Mutations in a nanobody designed against an aminomethyltransferase folate-binding domain-containing protein

Target sequence: MTATRLFDRAVIRLSPREGSGESVADFLQGLVTSDVRKLLPVWTGLLSPQGKALFDFVVWPAGADMLIDCEAAAADALVRRLSMYRLRKAIDIARDDGVSVHWRAHLGDAAAADPRLPGLGERWIAAIDAADPDESETGADAAWLAHRLALGVTEGRAELGDGETLWLECNAAELHGVSFTKGCFVGQENTARMNWRQKVNRRLVVVPLARSDEKRRRVAYPELGLAVDHLRIEDIAPELAPAWLTAGLS

Starting nanobody (VHH) sequence: EVQLLESGGGLVQPGGSLRLSCAASGFDGDELVLSWVRQAPGKGPEWVSAIVWVVGRTDYADSVKGRFTISRDNSKNTLYLQMNSLRAEDTAVYYCAKVNNYFLDIIEYRGQGTLVTVSS

The target was an aminomethyltransferase folate-binding domain-containing protein from Alphaproteobacteria. The site centred on a helix bearing Arg80, Arg81, Ser83, Met84, Tyr85 and Arg86, and on the following loop, with Leu87, Arg88 and Lys89. Target Leu31 and Pro49 added to this mixture of nonpolar surface and positive charge. The binder met it with all three complementarity-determining regions (CDRs) and with framework Trp47. Numbering is sequential along each chain rather than by an antibody scheme.

Each round mutated the parent sequence, meaning the best design up to that point, and was judged against it. All structures and outcomes came from comparing computed models, and none was measured.

Round 1. The CDR1 mutation p.Leu32Ser was predicted to stabilize the complex greatly. The leucine had made no consistent contact with the target, and the serine only grazed target Met84. Nearby, binder Asp30 gained a backbone hydrogen bond to target Arg81, while binder Glu31 stopped packing against target Met84. In CDR2, Thr58 lost a backbone hydrogen bond to target Lys89, and binder Arg57 came close to that like-charged lysine. These mixed changes do not readily explain so large a gain, though a smaller residue may have let CDR1 settle differently. The variant became the parent sequence.

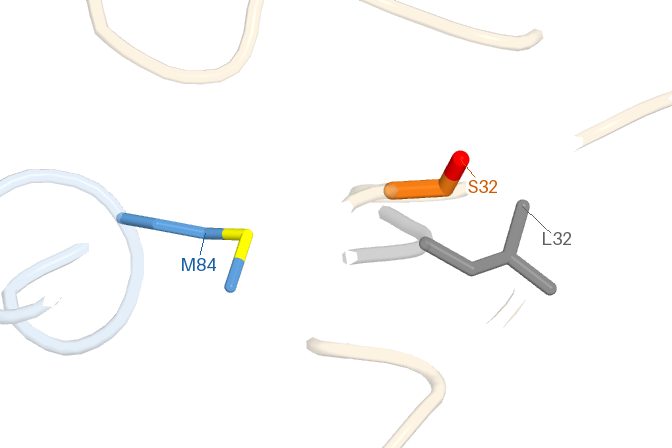
The site of p.Leu32Ser beside target Met84, with the old side chain in gray, the new one in orange and the target in blue. The close-ups each come from a single predicted structure, whose polar contacts are dashed; a bond that most other predictions lack is treated as absent in the text.

Round 2. With p.Asp30Trp + p.Asn101Val, computed binding went up sharply. In CDR1, Trp30 kept the backbone hydrogen bond to target Arg81 and also rested against target Ser48 and Pro49. In CDR3, Val101 retained the asparagine's contact with target Met84 and reached target Arg80. Binder Glu31 gained a salt bridge and a backbone hydrogen bond to that arginine, and binder Tyr102 gained a backbone hydrogen bond to target Arg86. Broader nonpolar contact probably helped, but neither mutation was tested alone. Both were carried forward.

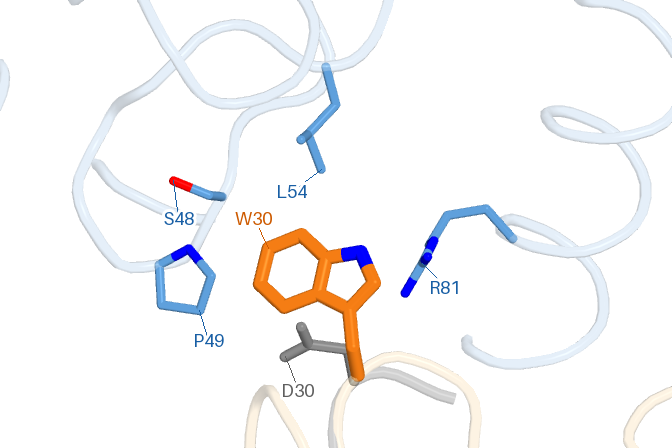
The p.Asp30Trp mutation with target Ser48, Pro49, Leu54 and Arg81.

Round 3. The pair p.Glu31Trp + p.Tyr102Gln was predicted to destabilize the complex severely. Binder Glu31 had formed salt bridges with target Arg80 and Arg81. Tryptophan lay against both, and against target Met84, but offered no countercharge and lost the backbone hydrogen bond. In CDR3, Gln102 preserved the backbone bond to target Arg86 but gave up the tyrosine's packing against target Arg80 and Ser83. Either loss could have mattered, and a salt bridge gained between binder Asp105 and target Arg88 did not compensate. The parent sequence stayed as it was.

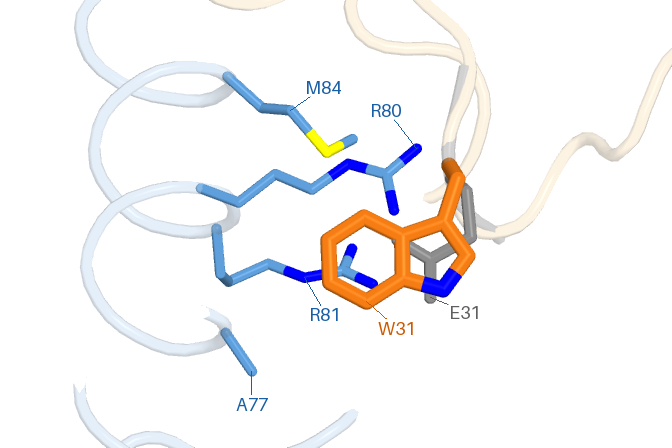
The p.Glu31Trp mutation with target Ala77, Arg80, Arg81 and Met84.

Round 4. After p.Val54Asp in CDR2, computed binding went down steeply. The valine had touched target Pro49, whereas the aspartate formed a salt bridge with target Arg81. Meanwhile, binder Trp30 lost its contacts with target Ser48, Pro49 and Arg81. The new charge pair seems to have disrupted a more valuable arrangement next door, and the mutation was dropped.

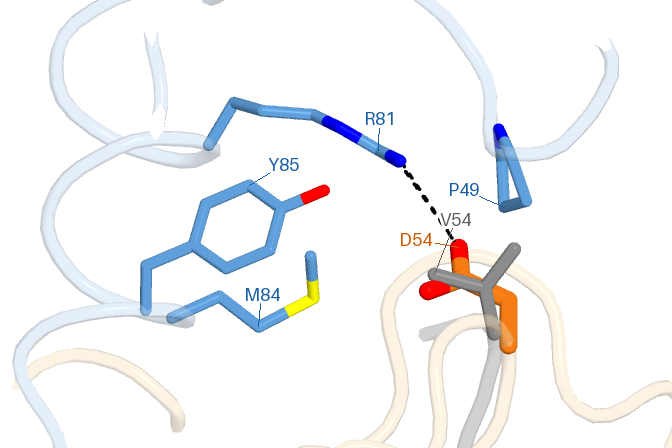
The p.Val54Asp mutation among target Pro49, Arg81, Met84 and Tyr85.

Round 5. The CDR3 mutation p.Phe103Asp raised computed binding. Neither residue made lasting contact with the target, so the effect was presumably indirect. The salt bridge from binder Asp105 to target Arg88, present in the starting design but absent from the parent sequence, returned, perhaps through a shift in the loop. Asp103 was kept.

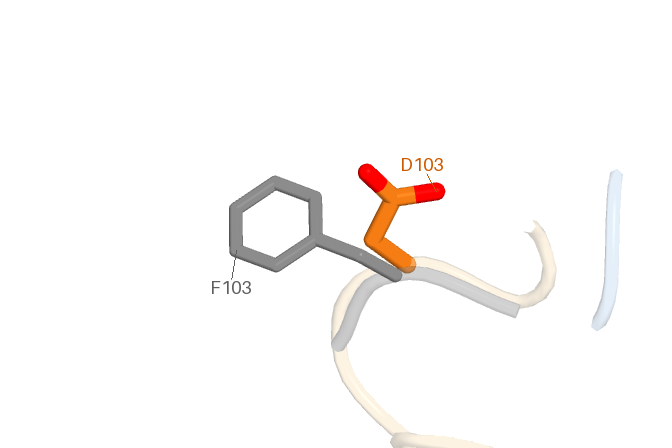
The p.Phe103Asp mutation, with no target residue near enough to draw.

Round 6. Together, p.Asp59Gly + p.Asp105Ala were predicted to destabilize the complex. In CDR2, Asp59 had packed against target Leu87 and hydrogen-bonded to the backbone of target Arg88, while glycine merely brushed the leucine. In CDR3, alanine removed the salt bridge to the same arginine. Both polar links to that residue thus went at once, and this round could not separate their contributions. Neither mutation was retained.

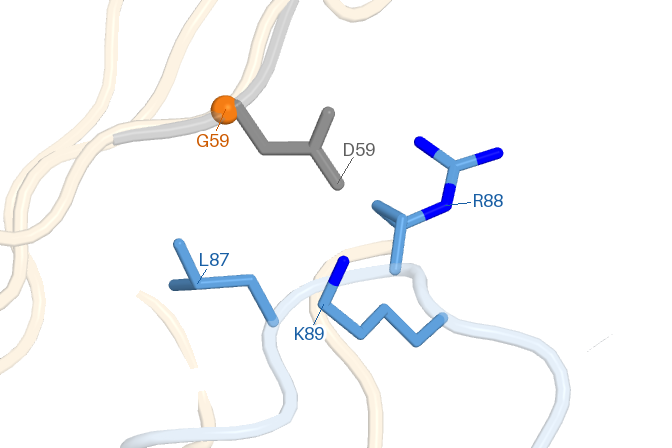
The p.Asp59Gly mutation of this pair, with target Leu87, Arg88 and Lys89.

Round 7. With p.Tyr102Leu, computed binding went down. The leucine only skimmed target Arg80, Ser83 and Arg86, where the tyrosine had packed or hydrogen-bonded, and binder Glu31 lost its backbone bond to target Arg80. Hydrophobicity alone was apparently insufficient, and a long, flat ring may suit this face of the helix better. Tyr102 remained.

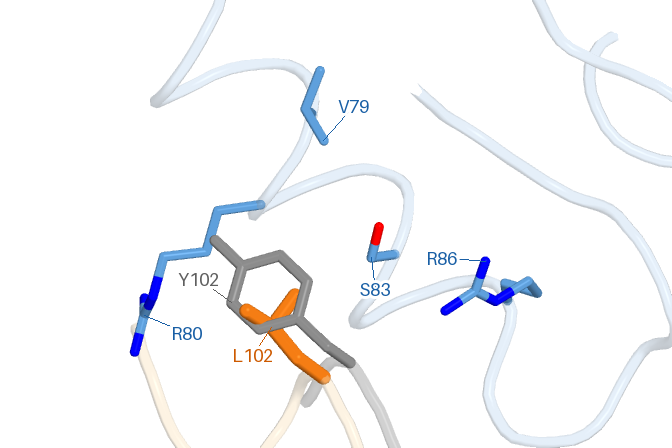
The p.Tyr102Leu mutation beside target Val79, Arg80, Ser83 and Arg86.

Round 8. On its own, p.Asp59Gly was predicted to destabilize the complex. The hydrogen bond to the backbone of target Arg88 again disappeared, along with most of the contact with target Leu87. This mutation was therefore costly even with binder Asp105 intact, plausibly because glycine has no side chain to accept that bond. The separate value of Asp105 remained unknown, and the parent sequence was unchanged.

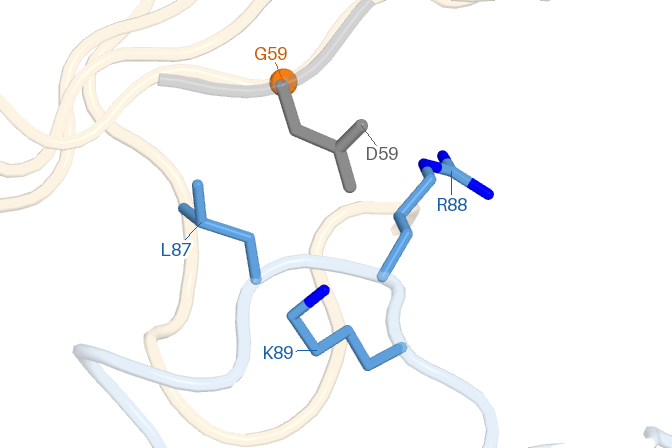
The single mutation p.Asp59Gly with target Leu87, Arg88 and Lys89.

Round 9. In CDR3, p.Leu104Met left computed binding essentially level. Methionine covered target Leu87 and Arg88 as leucine had. It added a backbone hydrogen bond to that arginine, while binder Asp59 lost its own bond there, so the changes may have cancelled. The parent sequence kept Leu104.

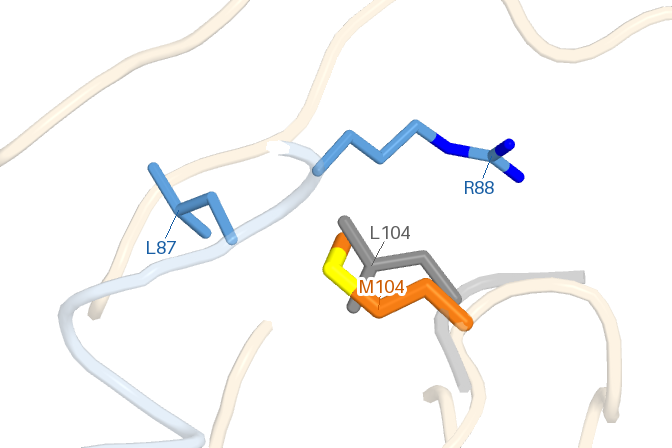
The p.Leu104Met mutation with target Leu87 and Arg88.

Round 10. The combination p.Val33Asn + p.Arg57Ser lowered computed binding. In CDR1, Asn33 exchanged the valine's packing against target Met84 and Leu87 for a hydrogen bond to the Met84 backbone. In CDR2, Arg57 had lain against target Leu31 and Tyr85 and bonded to the Tyr85 backbone, whereas serine made only glancing contact with target Leu87. Neighbouring packing was rearranged, and binder Glu31 lost its salt bridge to target Arg81. Poorer coverage of the nonpolar patch was a likely cause, though it could not be assigned to either mutation. Both were discarded.

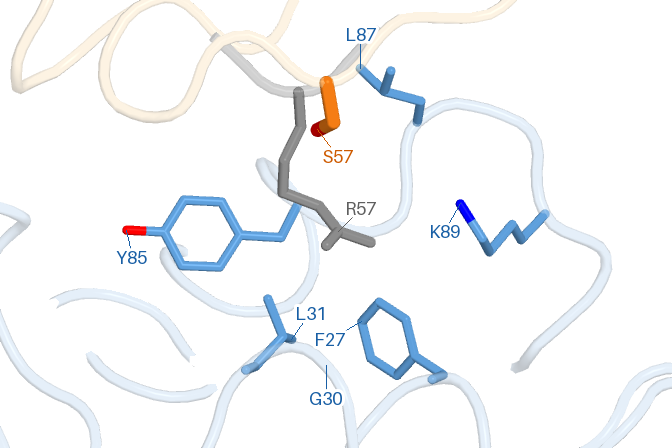
The p.Arg57Ser mutation with target Phe27, Gly30, Leu31, Tyr85, Leu87 and Lys89.

Round 11. For p.Ser32Lys + p.Asp59Phe, the prediction was a strongly destabilized complex. The variant could not be placed reliably on the target, so no new contacts could be read. Binder Ser32 had sat near target Met84, and binder Asp59 against target Leu87 and Arg88. Either larger replacement might have crowded the interface, and neither was kept.

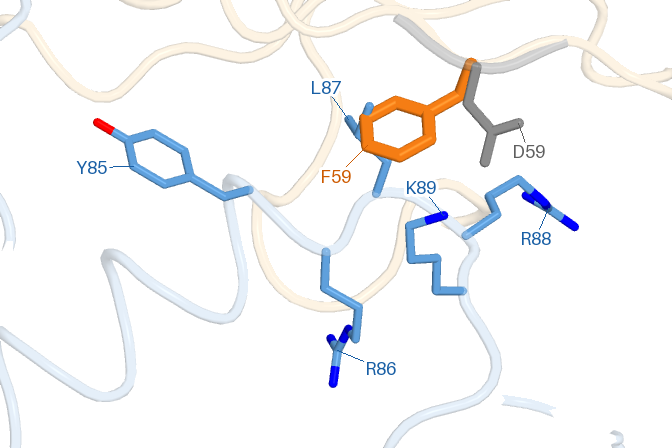
The p.Asp59Phe mutation, overlaid on the pose of the parent sequence, with target Tyr85, Arg86, Leu87, Arg88 and Lys89.

Round 12. When p.Tyr102Gly was introduced, computed binding fell. Glycine held none of the tyrosine's contacts with target Arg80, Ser83 and Arg86. Target Arg80 also lost its backbone bond with binder Glu31 and its packing with binder Val101, and binder Val55 came away from target Pro49. As in round 7, the ring appeared to support its neighbours' contacts as well as its own. The tyrosine was retained.

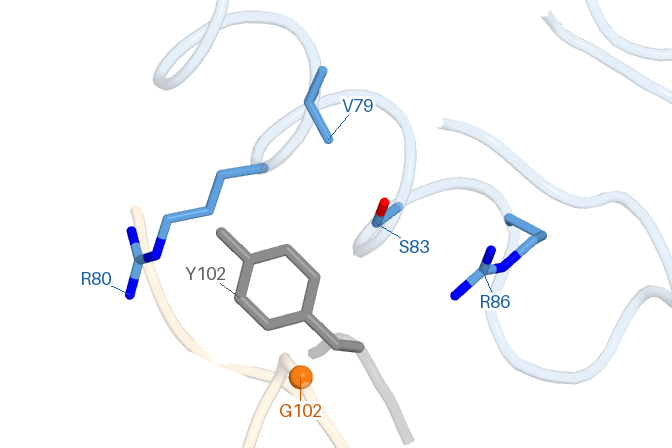
The p.Tyr102Gly mutation beside target Val79, Arg80, Ser83 and Arg86.

Round 13. The mutations p.Val55Ser + p.Leu104Glu were predicted to destabilize the complex by a wide margin. In CDR2, Ser55 still touched target Tyr85 but no longer reached target Pro49. Binder Glu104 stayed against target Leu87 and Arg88, adding a backbone hydrogen bond to the arginine but no salt bridge. Binder Trp30 also left target Pro49, binder Glu31 lost its pairing with target Arg81, and binder Arg57 traded contact with target Leu31 for a bond to the backbone of target Gly30. Polar groups pay to shed water beside nonpolar surfaces, which could have hurt at either position. The pair was set aside.

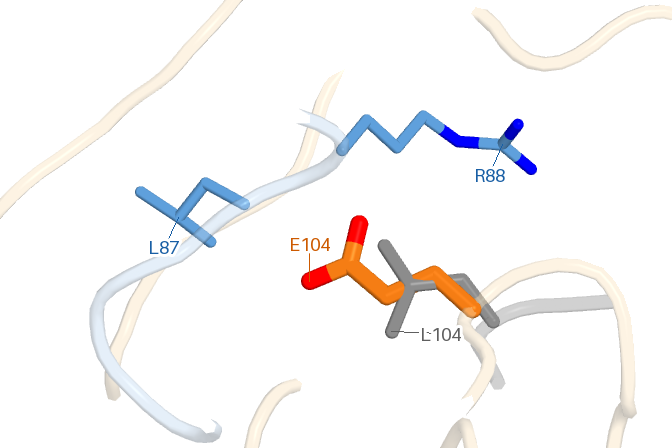
The p.Leu104Glu mutation with target Leu87 and Arg88.

Round 14. With p.Asp59Trp, computed binding dropped a long way. The model gave no trustworthy placement, leaving the explanation tentative. Tryptophan probably could not reproduce the aspartate's bond to the backbone of target Arg88, and because it fared worse than glycine, its bulk may also have obstructed the target loop. Asp59 stayed.

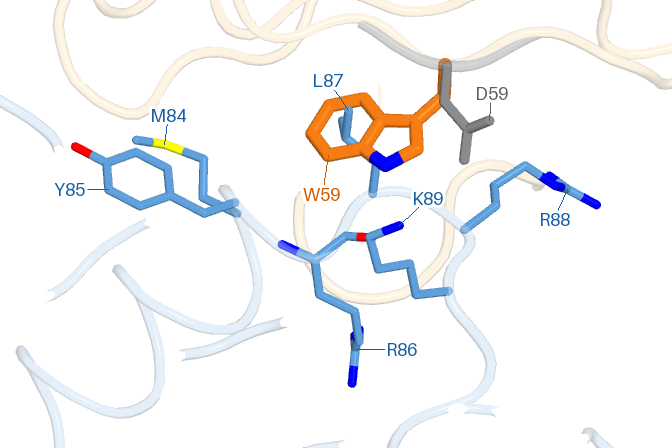
The p.Asp59Trp mutation, overlaid on the pose of the parent sequence, with target residues Met84 through Lys89.

The best design overall was that of round 5, carrying p.Leu32Ser + p.Asp30Trp + p.Asn101Val + p.Phe103Asp. Its interface was modelled with confidence, and its computed binding was far above that of the start.

Final sequence: EVQLLESGGGLVQPGGSLRLSCAASGFDGWESVLSWVRQAPGKGPEWVSAIVWVVGRTDYADSVKGRFTISRDNSKNTLYLQMNSLRAEDTAVYYCAKVNVYDLDIIEYRGQGTLVTVSS

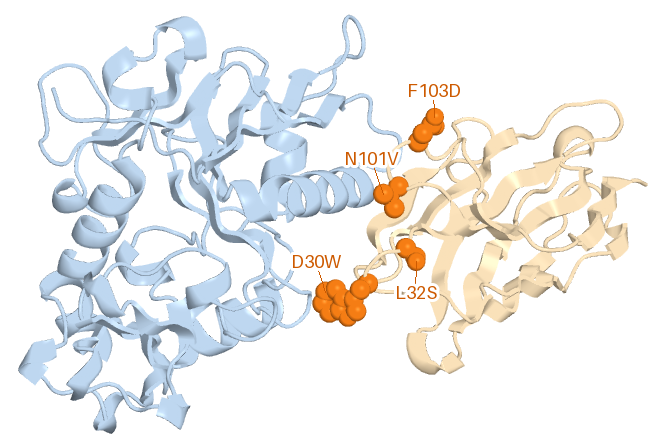
The whole final complex, with the target in pale blue, the binder in pale orange and side chains that differ from the start as orange spheres.

Overall, the predictions favored a binder that covered the target's nonpolar surface and set acids beside its arginines. Binder Trp30, Val54 and Val55 covered target Pro49, while binder Val33, Val52, Val101 and Leu104 gathered around target Met84 and Leu87, with methionine about as good at 104. Binder Glu31 paired with target Arg80 and Arg81, and binder Asp59 and Asp105 held the backbone and side chain of target Arg88. The favored binder also had a tyrosine ring at 102 against the helix, a long arginine at 57 against target Tyr85, and serine at 32 and aspartate at 103 despite their slight or absent contact. The predictions argued against glycine or a bulky aromatic at binder position 59, against removing the ring at 102, and against gaining a polar contact at the expense of existing packing, as aspartate did at 54.